Student: The site on this target, the ESCRT-II subunit VPS25 from Chlamydomonadales, is an exposed strand flanked by aromatic and charged side chains. How does a binder satisfy its backbone hydrogen bonds and suit that mixed surface too? I have a 90-residue minibinder to start from.

Target: MDKGKTKCLVYWKRVDEWAAVVTEFVRTYGLSDSVMTVDELSSGDDVRGTDLYGLHAEVLTRALKLLEAQGKVRTFKGATPEELGVKFI

Starting binder: SLRLKRALKSLDRELKVIRKQLIKEKGISKKSAKKMIKKLRKIVVKQIILNGGRKSYVEMVDENVPYYPPQVNENGYPQSFVVELYDDDN

Tutor: The binder lays a strand along each side of the target's strand, which runs from K5 to Y11. Its two helices cover target T6, C8, V10 and W12, and a long loop reaches the region around target H56. Every structure and binding effect we discuss is a computed prediction, not a measurement. Each round mutates the best binder so far, the incumbent.

Student: Round 1 is K26Y/E59V. Binder K26 grazes target T6, while E59, in the first strand, hydrogen-bonds to target Y11 and forms a salt bridge with R62. Is the variant predicted to be better, worse or the same?

Tutor: Worse. Y26 settles against T6, but V59 keeps only its backbone pairing with target L9. Losing both polar links is a plausible cause, though the mutations aren't tested separately.

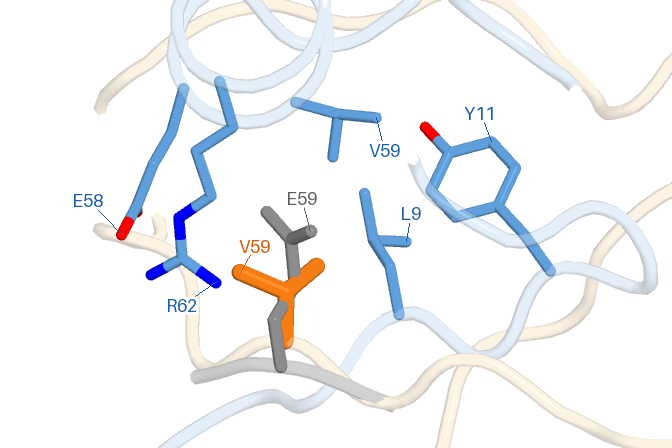
E59V near target L9, Y11 and R62, with the old binder overlaid on the new pose, the old side chain gray, the new one orange and target residues blue. Dashes in these pictures mark polar contacts in a single prediction; only those that persist from model to model count as bonds in the text.

Student: Round 2 is A7V/D87N. Binder A7, in the first helix, has no steady target contact, and D87 meets target G4 through its backbone. Should I prioritize this pair?

Tutor: Yes, predicted binding rises, and it becomes the incumbent. V7 stays off the target and N87 keeps the same G4 contacts, so the interface doesn't explain the gain.

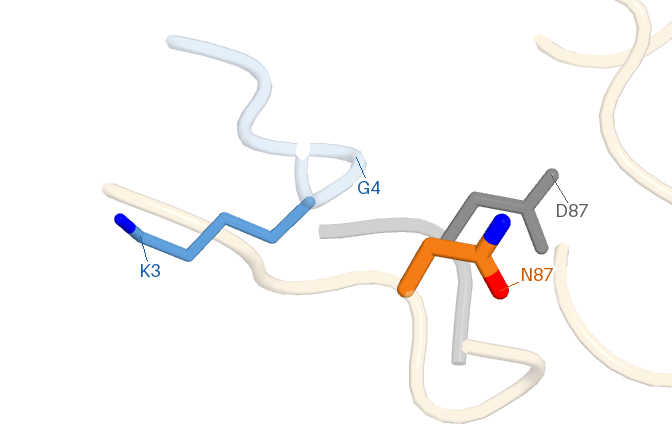
D87N beside target K3 and G4.

Student: What does V61S/F81S do in round 3? Binder V61 rests on target K7 and L9, and F81, in the second strand, on V10 and W12.

Tutor: It weakens predicted binding. S61 keeps those contacts and adds a hydrogen bond to the K7 backbone, but S81 retains only its strand pairing. Removing the ring probably leaves a hydrophobic patch poorly covered.

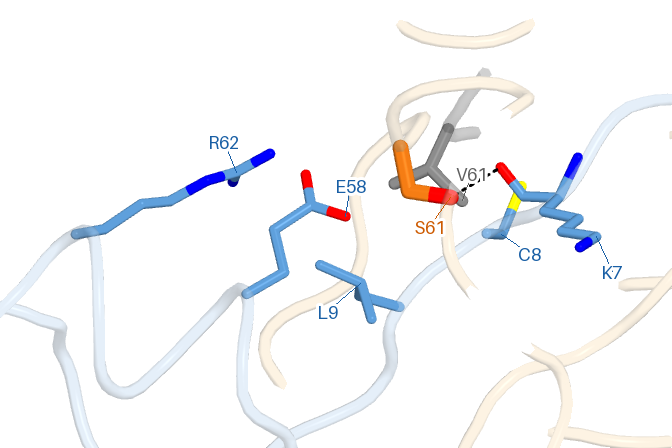
V61S with target K7, C8 and L9.

Student: Round 4 is S56G/N87D. Binder S56, just before the first strand, leans on target W12, and N87 sits against G4. Better, worse or the same?

Tutor: Worse, by prediction. G56 only brushes target Y11 and W12, while D87 keeps the G4 contacts. Glycine may loosen the approach to the strand, but undoing part of round 2 could also matter.

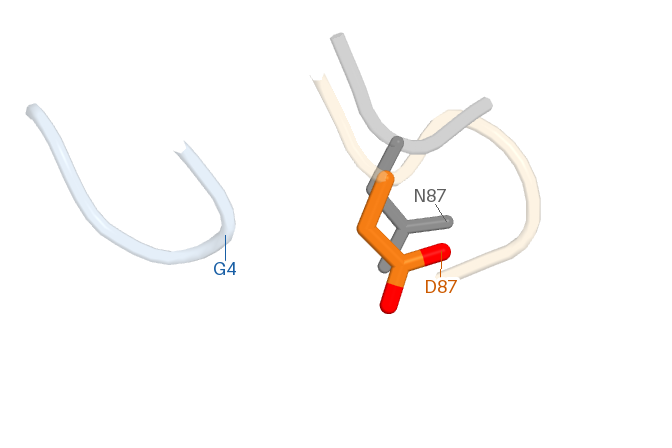
N87D beside target G4.

Student: In round 5, should I prioritize E59Q/Y68W? Binder E59 holds its salt bridge, and Y68, in the long loop, touches target H56 and hydrogen-bonds to E82.

Tutor: No, predicted binding falls. Q59 hydrogen-bonds to target Y11 and R62 but has no charge, and W68 lies on target L55, H56 and A57, abandoning E82. Either lost interaction could be responsible.

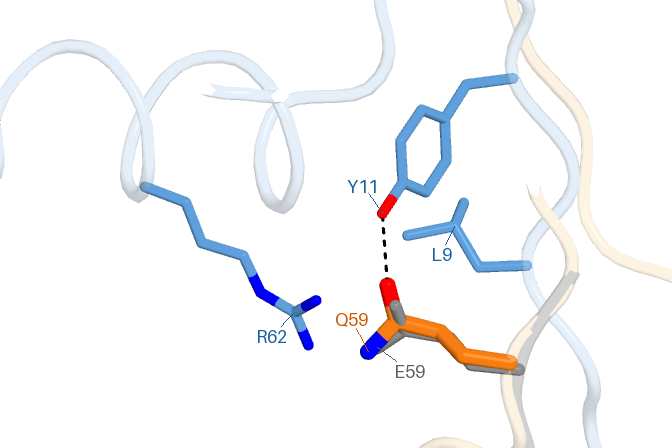
E59Q with target L9, Y11 and R62.

Student: Round 6 is E59W/V82I. Binder E59 again starts linked to target Y11 and R62, and V82, in the second strand, touches K7 and H56. What happens to binding?

Tutor: It is predicted to weaken greatly. W59 lies against Y11 and R62 without the polar bonds, and I82 additionally reaches target L9. All three replacements of E59 sacrifice the salt bridge, which suggests the charge matters, although each has a companion mutation.

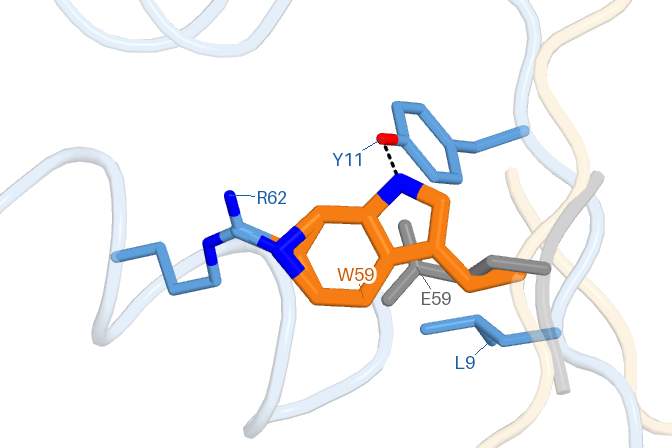
E59W with target L9, Y11 and R62.

Student: Round 7 is P66R/Y86N. Binder P66, in the long loop, touches target H56 and bonds to it through the backbone, while Y86 lies on K5. How does it compare?

Tutor: The prediction is worse. R66 keeps the backbone bond and gains a salt bridge with target E82, but no longer rests on H56, and N86 hardly reaches K5. The new charge pair apparently can't repay the lost packing or proline's rigidity.

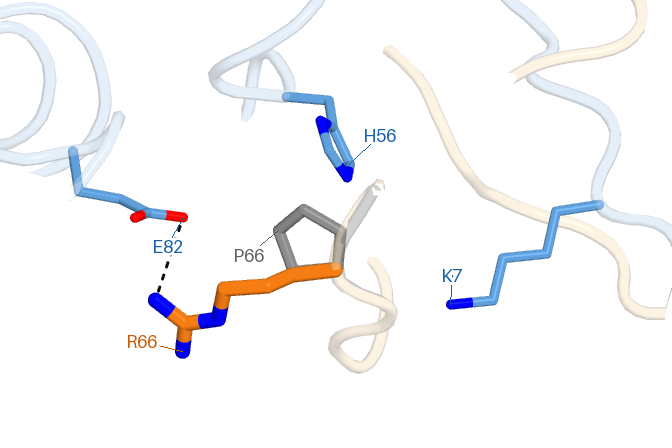
P66R with target K7, H56 and E82.

Student: Should I prioritize round 8, Y57R/S80V? Binder Y57, in the first strand, spans target Y11 through R14. S80, at the long loop's end, touches Y11 and hydrogen-bonds to the H56 backbone.

Tutor: No, predicted binding falls steeply, and the binder can't be placed reliably enough to read contacts. Arginine might be repelled by target K13 and R14, or branched valine might crowd the loop.

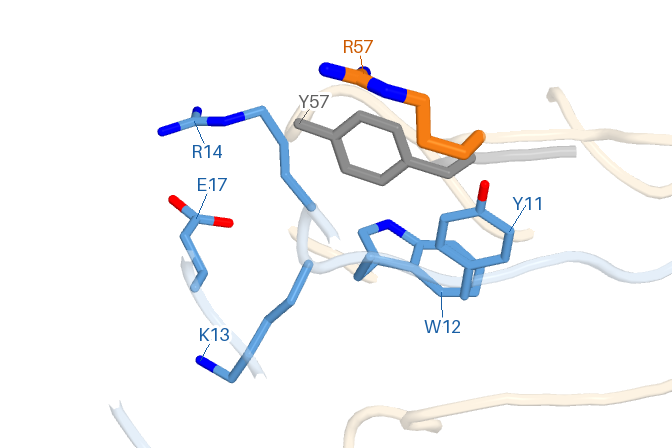
Y57R with target Y11, W12, K13 and R14.

Student: What does L22D/V44L do in round 9? These helix residues of the binder cover target T6 and V10, respectively.

Tutor: It weakens binding in the model. D22 hydrogen-bonds to T6 and L44 still covers V10, but binder L40 loses target C8 and M60 loses T6. A carboxylate may be costly in this greasy layer, or the larger leucine may shift it.

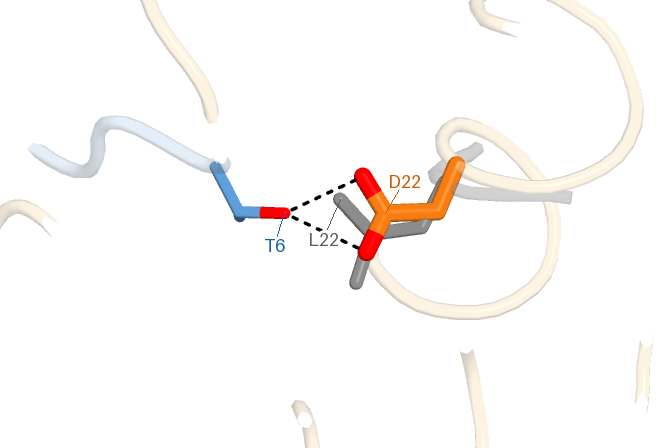
L22D beside target T6.

Student: Round 10 is R13K, at a position in the binder's first helix without steady target contact. Better, worse or the same?

Tutor: About the same predicted binding, so the incumbent stays. The lysine also keeps clear of the target and preserves the charge.

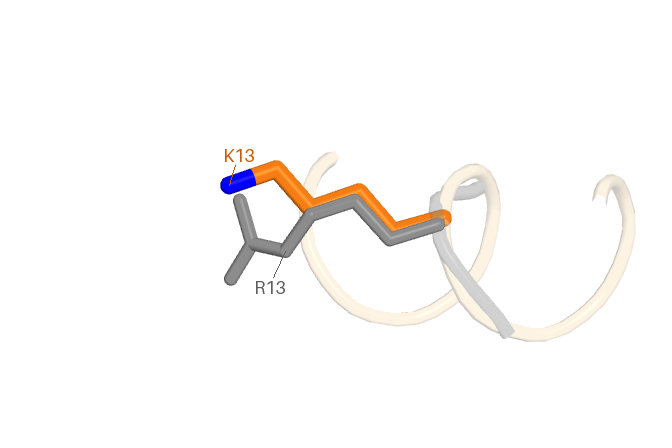
R13K, with no target residue near enough to draw.

Student: Round 11 is L4R/L50K. Neither leucine, one in each binder helix, steadily touches the target. Should I prioritize it?

Tutor: Yes, predicted binding rises, and this is the new incumbent. Neither new side chain contacts the target, although binder V44 now reaches W12. Charged residues may suit the helix surfaces better, but the contacts give no clear explanation.

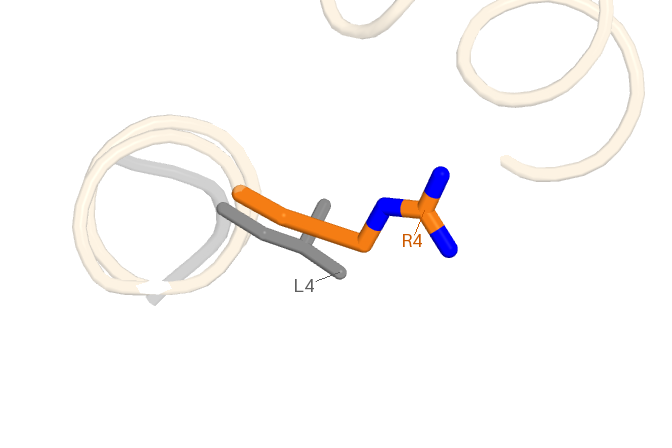
L4R, with no target residue within drawing range.

Student: What does S80G do in round 12? The binder's serine touches target Y11 and hydrogen-bonds to the H56 backbone.

Tutor: It strengthens predicted binding and is carried forward. G80 makes backbone-to-backbone hydrogen bonds with target G54 and H56, and binder Q71 gains a bond to S43. Without a side chain, the loop can probably draw closer, which also fits the poor result of the pair containing S80V.

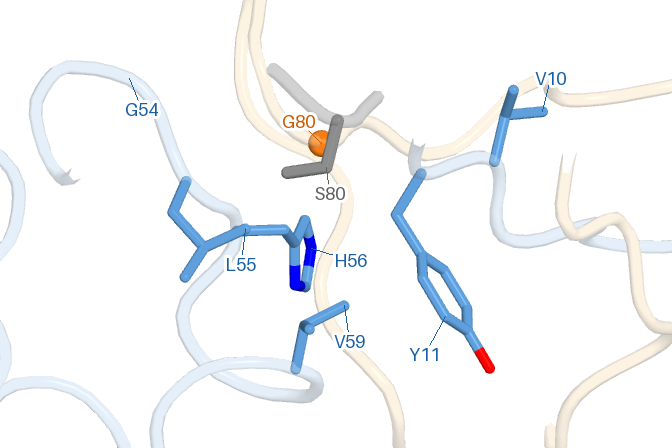
S80G with target Y11, G54, L55 and H56.

Student: Round 13 is E74D. Binder E74, in the long loop, just skims target G49. How does it compare with the incumbent?

Tutor: About the same by prediction, so it isn't kept. D74 forms a salt bridge with target R48, but at the rim, competition from water may make that worth little.

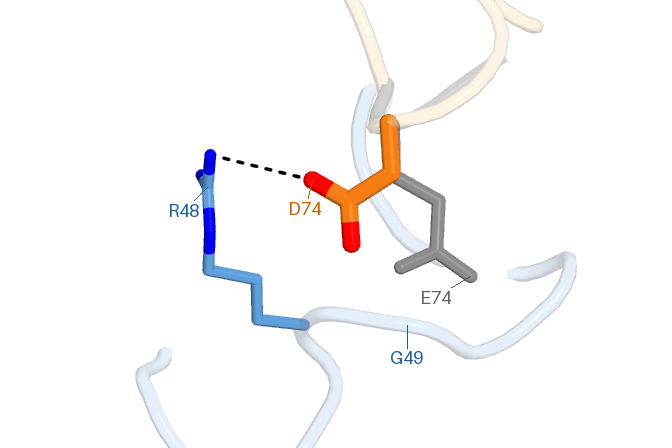
E74D near target R48 and G49.

Student: Should I prioritize Q79N/V83T in round 14? Binder Q79 nestles against target W18, D51 and L55, bonding to the D51 backbone, and V83 pairs its backbone with C8.

Tutor: No, predicted binding drops sharply. N79 adds bonds to the backbone of target Y53 and H56, and T83 keeps its pairing, but binder G80 loses its bond to G54. The shorter amide may distort the loop, or threonine may be too polar for its place.

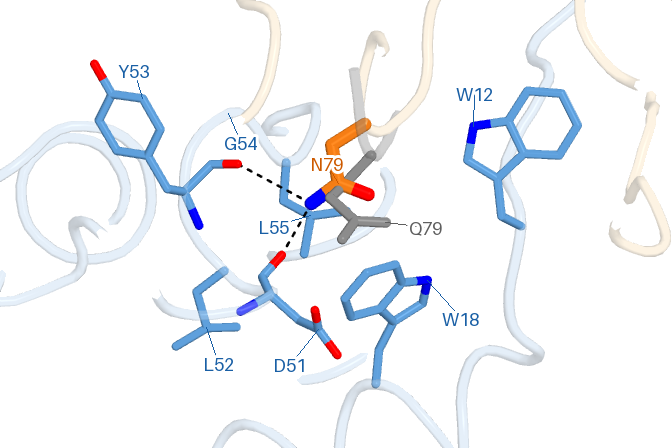
Q79N with target W18, D51, Y53, G54 and L55.

Student: Round 15 is S56Q, replacing the binder serine against target W12. What does it do?

Tutor: It greatly weakens predicted binding. Q56 touches target V10 and W12, but binder V44, Q47 and I48 all lose W12. The longer side chain seems to displace the second helix. Taken with round 4, this suggests a small side chain fits better than a long one or none.

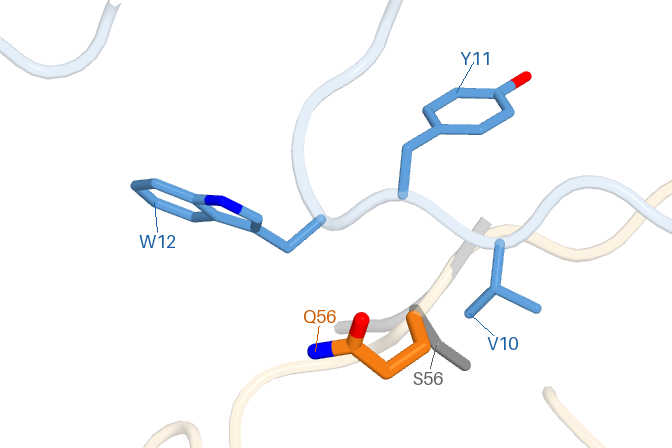
S56Q with target V10, Y11 and W12.

Student: Round 16 is F81Y, on the binder ring covering target V10 and W12. Better, worse or the same?

Tutor: Far worse in the prediction. Y81 keeps its backbone pairing and its W12 contact but stops packing on V10, and binder V44 and R54 lose W12. There is probably no room for a hydroxyl here. Serine also loses that V10 packing, so both size and hydrophobicity seem to count.

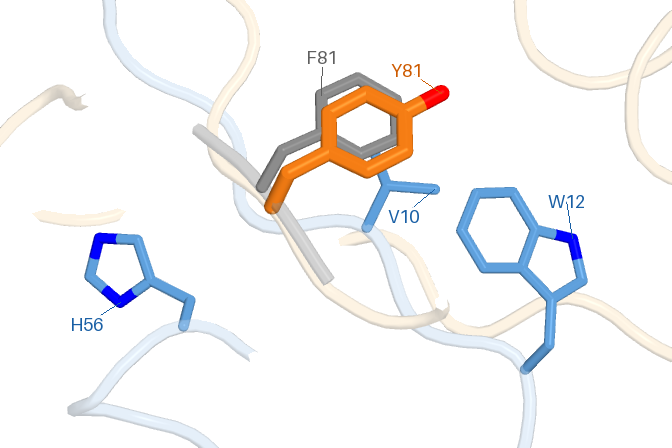
F81Y with target V10, W12 and H56.

Student: Should I prioritize M36F/L40E in round 17? In the binder's second helix, M36 scarcely reaches target T6, and L40 covers C8.

Tutor: No, predicted binding falls a long way. F36 rests on T6 and E40 still touches C8, but a charge now sits against a largely nonpolar residue. That likely costs desolvation, though the bulky ring may share the blame.

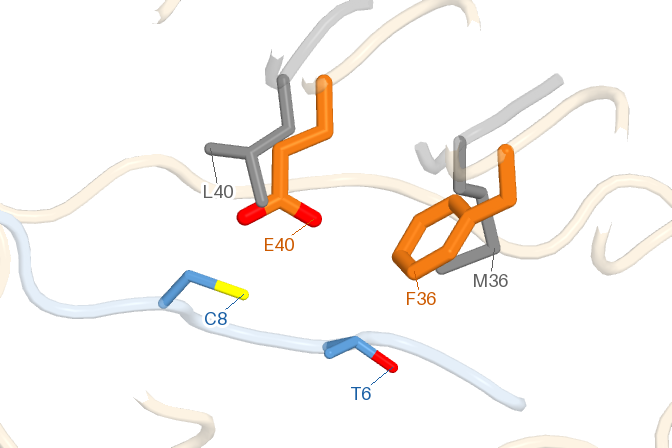
L40E and M36F with target T6 and C8.

Student: Round 18 is R54Y/V82I. Binder R54, in a loop, lies on target W12 near the like-charged K13, and V82 touches K7 and H56. What does this do?

Tutor: Predicted binding weakens greatly. Y54 has no steady target contact, and I82 again reaches target L9, which binder E59 now loses. Arginine's contact with the tryptophan may outweigh its repulsion. However, both variants containing V82I fare very poorly, so crowding there is also possible.

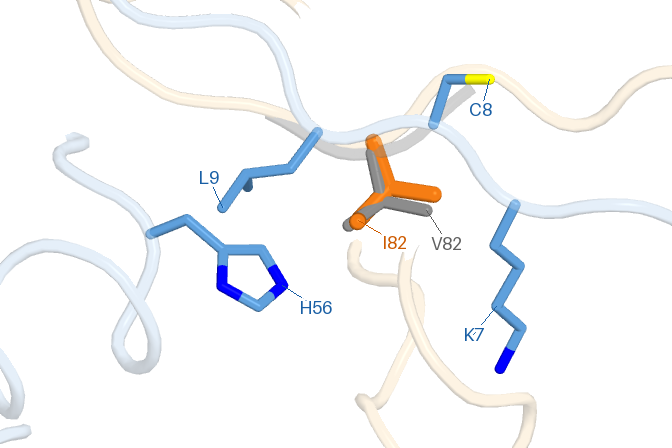
V82I with target K7, L9 and H56.

Student: Round 19 is Q47I/N73F. Binder Q47, in the second helix, rests on target W12, and N73, in the long loop, grazes Y53. How does it compare?

Tutor: The prediction is far worse. I47 still touches W12 and F73 lies on target Y53 and G54, but binder V44, I48 and R54 lose W12. Disturbing that cluster probably costs more than the new ring contributes.

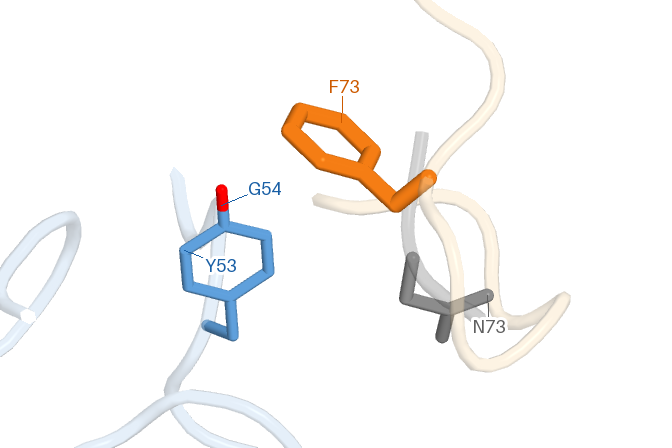
N73F beside target Y53 and G54.

Student: Which design is best overall?

Tutor: The incumbent from round 12, carrying L4R/A7V/L50K/S80G/D87N. It is predicted to bind far better than the start, with a confidently modelled interface.

Final binder: SLRRKRVLKSLDRELKVIRKQLIKEKGISKKSAKKMIKKLRKIVVKQIIKNGGRKSYVEMVDENVPYYPPQVNENGYPQGFVVELYNDDN

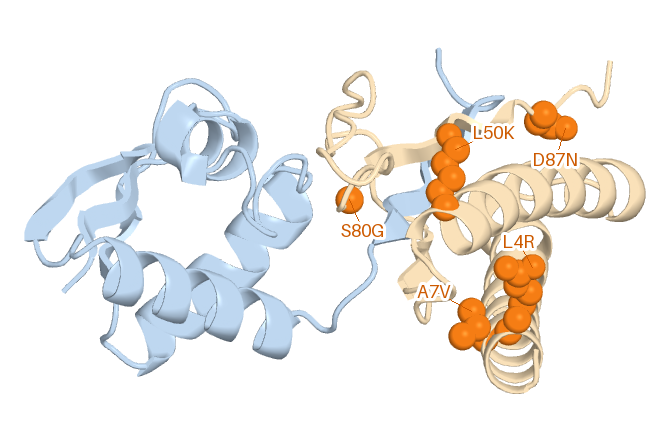
The final complex, with the target pale blue, the binder pale orange and side chains that differ from the start as orange spheres.

Student: So what does this target want from a binder?

Tutor: The predictions favor backbone pairing along both sides of the target strand, through binder positions 57, 59, 61, 81, 83 and 85, with a snug cover over it. That means nonpolar L22, L40 and V44 over target T6, C8 and V10, and binder F81, small S56, Q47, I48 and R54 around target W12. They also favor binder Y57 across target Y11 to R14, glutamate at binder 59 facing target R62, and glycine at binder 80 to meet the backbone of target G54 and H56, with P66, Y68 and Q79 retained in that loop.

The clearest evidence comes from the single mutations at 56, 80 and 81, since paired mutations leave the credit shared. The predictions argue against acids in the hydrophobic cover, a hydroxyl on the ring at 81, extra bulk at 56 and possibly 82, and any new contact that comes at the expense of packing around target W12.